# Reading a nanobody interface, edit by edit

A tryptophan closes the chain of our target, a DUF1476 domain-containing protein from Microvirga. Its broad ring offers a nanobody (VHH) both a surface to pack against and a hydrogen-bond donor. All structures and binding changes here come from computation, not experiment.

Target sequence: MTLFEDRERAFEQMFAHDEEARFRALARRNRLLGQWAATQLGLKGQKADDYVNEVGRSLVAQVVDAGLVEKLRVDFEAGGVNLSEEQIRQKMAELMAVAVTQVRSSTW

Starting nanobody: QLQLVESGGGLVQAGGSMRLSCAASRNIGFGITGWHRQAPGKQRELVAKIFLFFESYADSVKGRFTISRDNTKNTVYLQMNSLKVEDTAVYYCAAGSFVDSETYWGQGTQVTVSS

The two are predicted to dock like this:
Amino acid sequence: MTLFEDRERAFEQMFAHDEEARFRALARRNRLLGQWAATQLGLKGQKADDYVNEVGRSLVAQVVDAGLVEKLRVDFEAGGVNLSEEQIRQKMAELMAVAVTQVRSSTW
Amino acid sequence: QLQLVESGGGLVQAGGSMRLSCAASRNIGFGITGWHRQAPGKQRELVAKIFLFFESYADSVKGRFTISRDNTKNTVYLQMNSLKVEDTAVYYCAAGSFVDSETYWGQGTQVTVSS
Repeated sequence: MTLFEDRERAFEQMFAHDEEARFRALARRNRLLGQWAATQLGLKGQKADDYVNEVGRSLVAQVVDAGLVEKLRVDFEAGGVNLSEEQIRQKMAELMAVAVTQVRSSTW
Repeated sequence: QLQLVESGGGLVQAGGSMRLSCAASRNIGFGITGWHRQAPGKQRELVAKIFLFFESYADSVKGRFTISRDNTKNTVYLQMNSLKVEDTAVYYCAAGSFVDSETYWGQGTQVTVSS
């Protein structure tokens, strides 16, 4: 079992009985991911905001993480950003840890 | 910078209804939005929140208040039915921005329920 699979299983177990918290963590992670990706692509202002919203829409469409990885890989290739699929997956895992912490400490 | 503007407050008789609106200056997307209230001499308390298709309410308002959201208008609503004198408070619209890790607040709107 890979480090990726271990973290994914832990996330699922952590939120097994709180579906709203799970979606909040995913929504937060995807927003952070969109921001990071927009920065890598050199996007500014409205273009960056639009990209962040585009990445965030994946949650509403029930796009799985593999689909997000492929979207970012394609966008980075088109934008001349030299990041591998593994680097993208690592960033997604880092940002999920941040998102979980933020949701758990939220007063909402 | 996100701005939130409440409207719809005022004076209403106990048992009456009132609808509050909160217009956002830009798309608030996938963040949590909701309503808080602060009665004189009390702490600000969460009244209702909405996130995607999840709604949650304070126990004191369950079954009487309904939160809803119109993303095409960037507007959040609070429908308040069967109002009680203890619902008298300043009502604040709030949005939790995951982008900025901050909570944005409206100016507040006074709701006064007379017996």

Numbering runs sequentially along each chain, without an antibody scheme. The CDRs are the nanobody's variable loops.

At the start, the binder's Ile32, His36, Leu46, Lys49 and Ala94 surround that tryptophan, target Trp108. CDR2 covers target Phe23, while CDR3 reaches target Arg28 and Arg31.

## 1. F30V, F51L, F98Y, V99Y

Is this variant, edited in every CDR, a predicted improvement or regression?

Result: A regression, so the starting design stays. Originally, Phe30 lies against target Gly56, Arg57 and Val60, Phe51 against target Phe23, and Phe98 and Val99 against target Arg28 and Arg31, respectively. The variant cannot be placed reliably, and no single edit can be blamed.

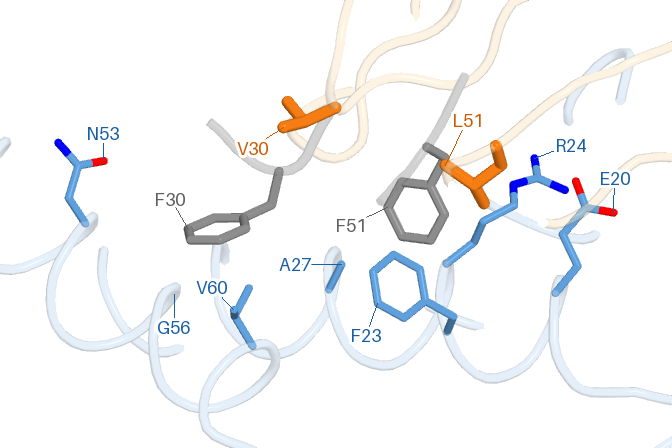
F51L and F30V near target Phe23 and Val60, with old side chains gray, new ones orange and target residues blue. In every panel, a dashed line is a polar contact in that particular model; the description keeps to bonds found in a majority of the models.

## 2. L52N

Is the L52N variant expected to hold the target more tightly?

Result: Seemingly not; its modelled grip loosens, and the edit is dropped. Leu52 in CDR2 touches target Phe23 and Leu59, whereas asparagine yields no dependable binding geometry. A polar amide probably suits this greasy patch poorly.

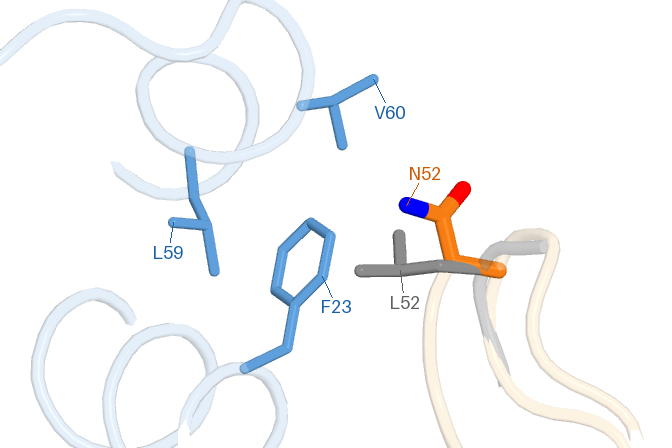
L52N beside target Phe23, Leu59 and Val60.

## 3. F98V

Which way does F98V shift predicted affinity?

Result: Upward, and the edit is kept. Phe98 in CDR3 rests on target Arg28 and hydrogen-bonds to it through the backbone. Valine gives up that bond but touches target Arg24 as well as Arg28.

The smaller side chain may let the binder resettle. In the shifted pose, Lys49 gains a salt bridge to target Glu20, and Val99 trades target Arg31 for Arg28 and Gln102.

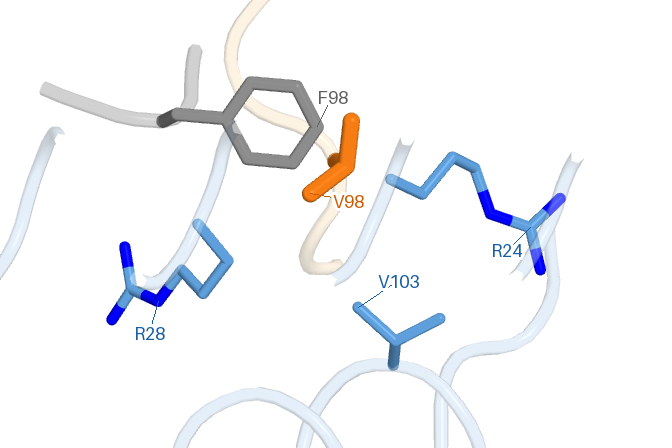
F98V near target Arg24 and Arg28, with the old binder overlaid on the new pose.

## 4. D100T

Does D100T improve predicted binding over the best design so far, or set it back?

Result: It sets it back, so Asp100 stays. This CDR3 aspartate lies against target Ser106 and Thr107 and hydrogen-bonds to the latter. Threonine only grazes target Arg28, suggesting that a useful attachment is lost with nothing to replace it.

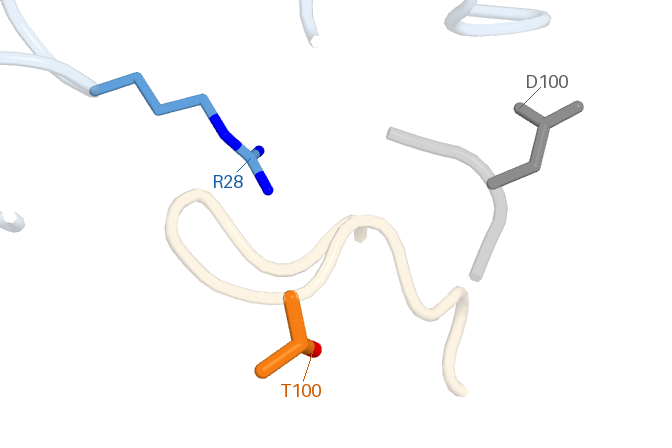
D100T near target Arg28, with the old binder overlaid on the new pose.

## 5. F51L, V99E, D100T, S101L

Does this combination tighten the modelled hold?

Result: Seemingly yes, by a wide margin, and all four edits carry forward. The pose shifts, and Leu51 in CDR2 keeps phenylalanine's contacts with target Phe23 and Arg24 while exchanging target Ala27 for Glu20.

In CDR3, Ser101 has no stable partner, but Leu101 packs against target Arg28 and Gln102, taking over from Val99. Glu99 now meets target Arg31 and bonds through its backbone to target Arg28. These changes may offset the loss of Asp100's hydrogen bonds and of Glu102's salt bridge to target Arg28, though this variant isolates no edit.

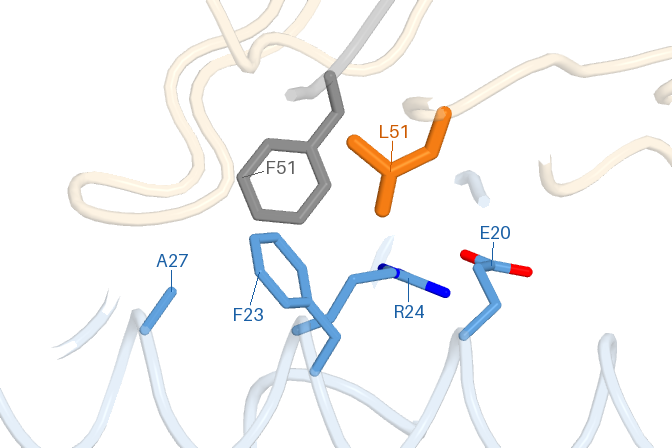
F51L among target Glu20, Phe23, Arg24 and Ala27.

## 6. T33V, F54R, G96I, T103E

In which direction do these edits move computed affinity?

Result: Downward, and none is kept. Position 33 in CDR1 skims target Trp108 either way. In CDR2, Arg54 replaces packing against target Glu19 and Glu20 with a salt bridge to Glu19. In CDR3, Ile96 and Glu103 make fuller contact with target Trp108, and Glu103 pairs with target Arg24.

However, the binder moves and Lys49 loses its bridge to target Glu20. New contacts need not add up to a better design.

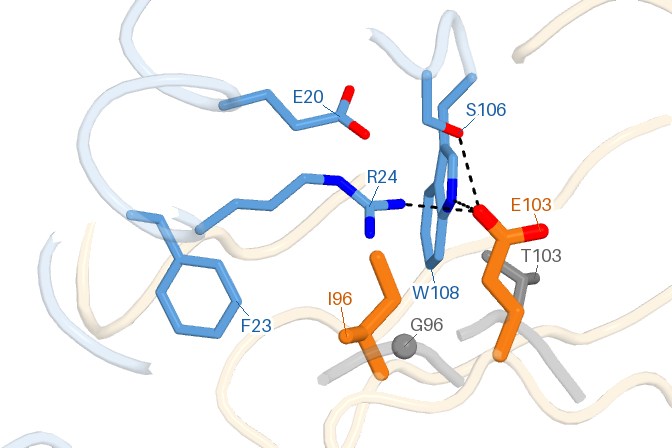
T103E and G96I near target Phe23, Arg24 and Trp108, with the old binder overlaid on the new pose.

## 7. L101T

For predicted binding, is L101T an improvement or a regression?

Result: A large regression, so Leu101 stays. Threonine loses leucine's packing against target Arg28 and Gln102, and a new salt bridge from Glu99 to target Arg31 does not compensate. Arginine and glutamine have hydrocarbon stems beneath their polar tips, which the longer, nonpolar leucine probably covers better.

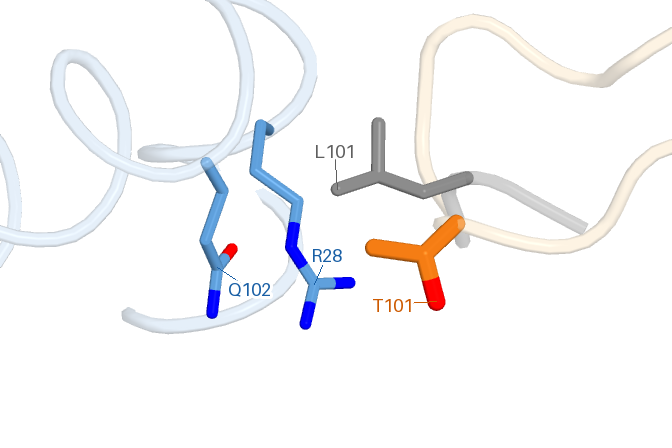
L101T beside target Arg28 and Gln102.

## 8. G34Q, L52P, F54R, G96A

Is this variant expected to grip more firmly?

Result: Seemingly not; its modelled grip loosens greatly, and it is discarded. Pro52 still touches target Phe23, Arg54 pairs with target Glu19, and Ala96 meets target Trp108. Gln34 only brushes target Arg24. As the pose shifts, framework residues His36 and Leu46 lose target Trp108, a plausible cost.

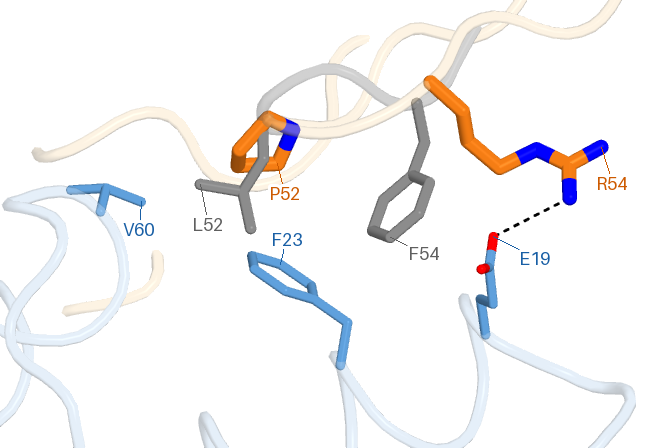
F54R and L52P near target Glu19 and Phe23, with the old binder overlaid on the new pose.

## 9. G34F, K49M, S56Q, T103L

Where does predicted affinity go with these edits?

Result: Sharply downward, and none is kept. Gly34, Ser56 and Thr103 make little contact beforehand, but Lys49 in CDR2 pairs with target Glu20 and hydrogen-bonds to the backbone of target Trp108. Methionine's side chain can do neither. That may matter, but the variant has no trustworthy pose to inspect.

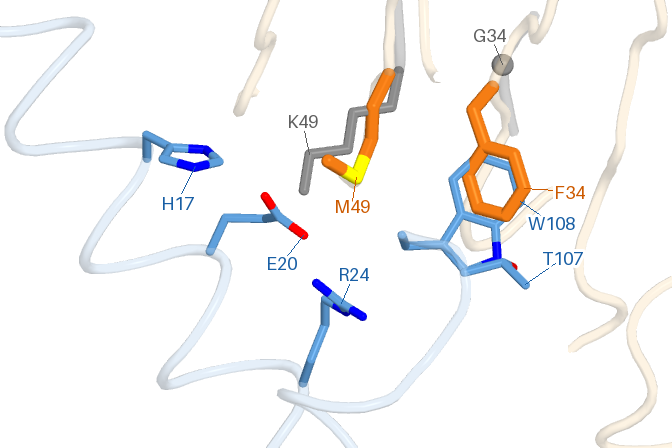
K49M and G34F near target Glu20 and Trp108, with the variant overlaid on the earlier pose.

## 10. F30L

Is F30L a gain or a loss for computed binding?

Result: Neither; it performs on par and is not adopted. Leucine touches target Val60 as phenylalanine does, so this CDR1 position seems not to need an aromatic ring.

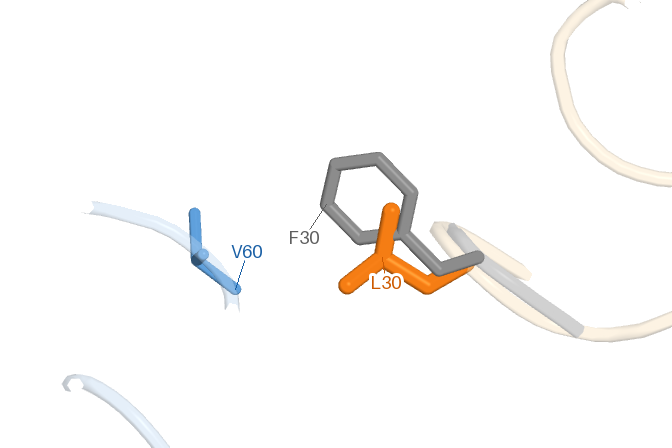
F30L beside target Val60.

## 11. I32L, S56T, G96I

Do these edits strengthen the predicted hold?

Result: Seemingly not; it weakens greatly, and they are dropped. Beforehand, Ile32 in CDR1 rests against target Trp108, Gly96 skims it, and Ser56 has no steady partner. Extra bulk at position 96 might crowd the tryptophan, but the variant's placement is too uncertain to tell.

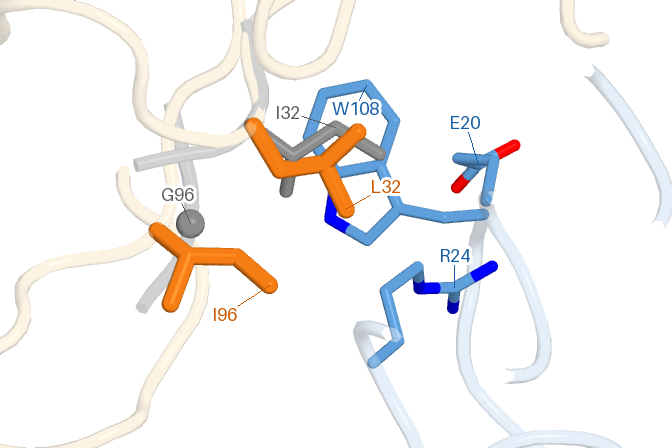
I32L and G96I near target Arg24 and Trp108, with the variant overlaid on the earlier pose.

## 12. F30L, I32T, L51I, L52V

Which way does this set push expected affinity?

Result: Steeply downward, so the best design so far stands. The replaced residues contact target Val60, Trp108 and the patch around Phe23, and no convincing pose emerges without them. Threonine, isoleucine and valine all branch close to the backbone and may fit these surfaces poorly, though their effects cannot be separated.

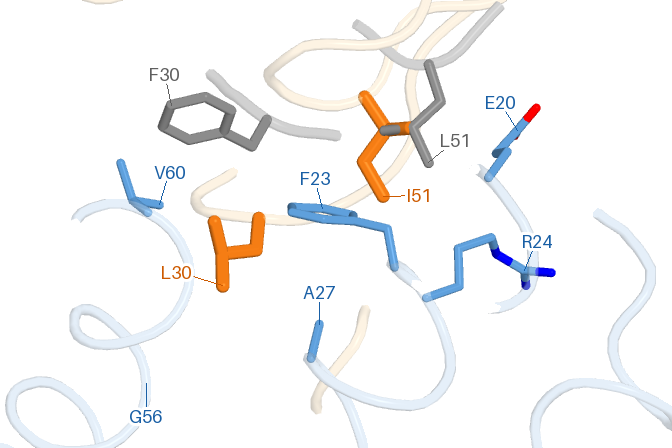
L51I and F30L near target Phe23, Arg24 and Val60.

## 13. G29D

Is G29D a predicted improvement or regression?

Result: Neither, and Gly29 stays. This CDR1 position has no lasting target contact with either residue. Elsewhere, Glu99 gains a salt bridge to target Arg31 without evident benefit.

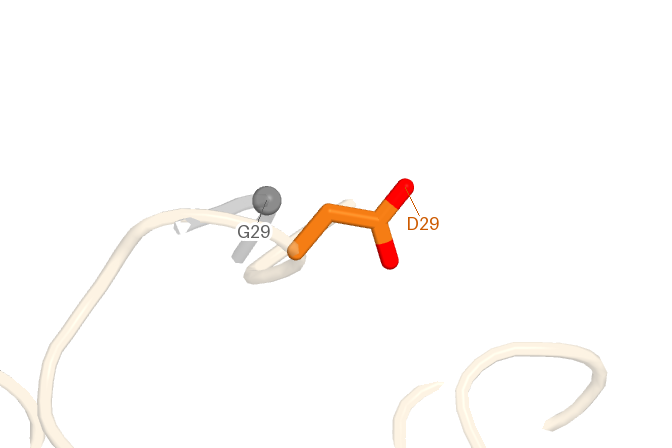
G29D, with no target residue near enough to draw.

## 14. F30L, I32L, G96I

Is this variant expected to cling more tightly?

Result: Seemingly not; its computed grip is far looser, and it is set aside. Phe30 and Ile32 previously touch target Val60 and Trp108, respectively, but the new contacts cannot be read reliably. Since F30L alone is neutral, suspicion falls on I32L, G96I or the combination.

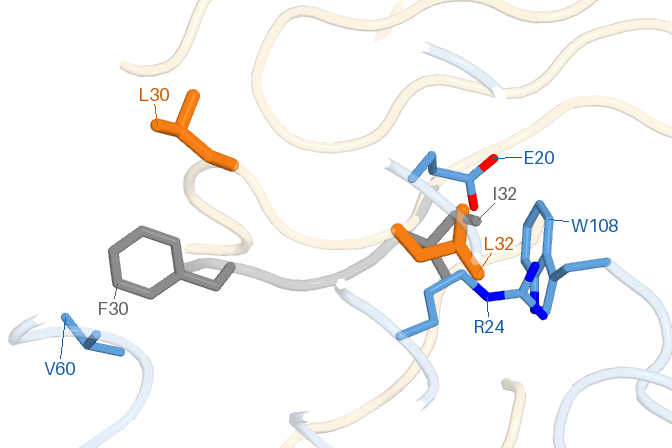
I32L and F30L near target Val60 and Trp108, with the variant overlaid on the earlier pose.

## 15. F53E, F54W, S56T, G96I

How does predicted affinity respond to these edits?

Result: It falls a long way, and none is kept. Phe53 and Ser56 lack steady contacts beforehand, while Phe54 lies against target Glu19 and Glu20. A glutamate near that acidic patch could be unfavorable, as could added bulk at 54 or 96. With no reliable pose, the cause remains open.

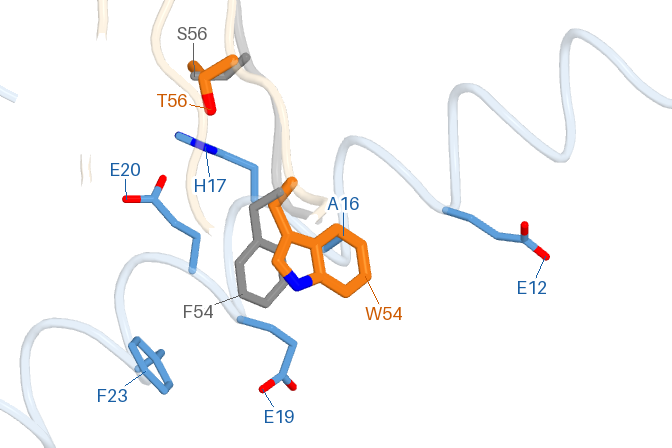
F54W and S56T near target Glu19 and Glu20, with the variant overlaid on the earlier pose.

## 16. F30L, I32L, S97N

For predicted binding, is this variant an improvement or a regression?

Result: An improvement, and all three edits are kept. Leu30 lets go of target Val60, Leu32 retains target Trp108, and position 97 in CDR3 has no steady contact before or after. The benefit may be indirect: Thr103 now packs against and hydrogen-bonds to target Trp108, and Glu99 pairs with target Arg31.

Variant 14 shares both leucines, which suggests that G96I hurts there, S97N helps here, or both.

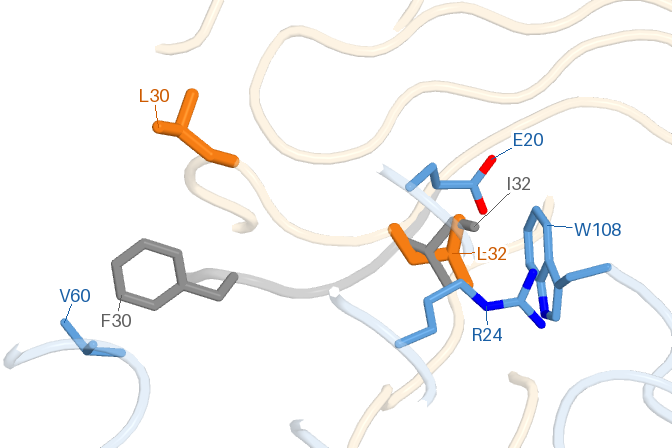
I32L and F30L with target Val60 and Trp108.

## What this target wants

Variant 16 is the overall best, with far better predicted binding than the start. It carries F30L, I32L, F51L, S97N, F98V, V99E, D100T and S101L.

Final sequence: QLQLVESGGGLVQAGGSMRLSCAASRNIGLGLTGWHRQAPGKQRELVAKILLFFESYADSVKGRFTISRDNTKNTVYLQMNSLKVEDTAVYYCAAGNVETLETYWGQGTQVTVSS

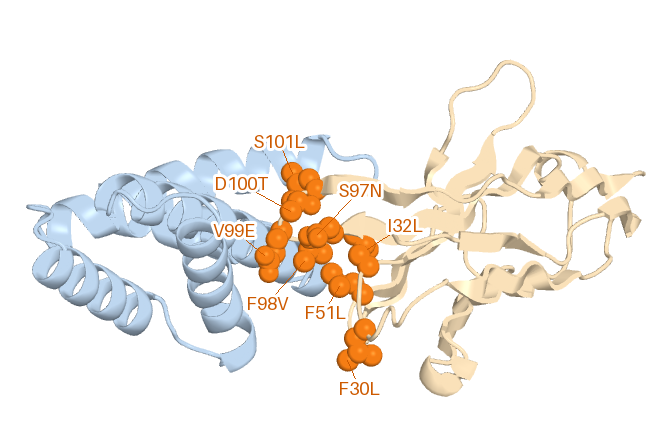
The final complex, with the target pale blue, the binder pale orange and side chains changed from the start as orange spheres.

The predictions favor enclosing target Trp108 with the binder's nonpolar Leu32, Leu46 and Ala94, supported by hydrogen bonds from His36, Lys49 and Thr103 to the target's tail. Lys49 also supplies a positive charge for target Glu20.

Along the helices, they favor hydrophobic side chains even against charged residues: leucines at 51 and 52 on target Phe23, Phe54 on target Glu19 and Glu20, a compact Val98 on target Ala27, and especially Leu101 on target Arg28 and Gln102. An acidic Glu99 complements target Arg31.

They argue against small polar replacements at 52 and 101. Variants that enlarge Gly34 or Gly96, or replace Lys49 or Phe54, also fare worse in the predictions, although those edits appear only alongside others.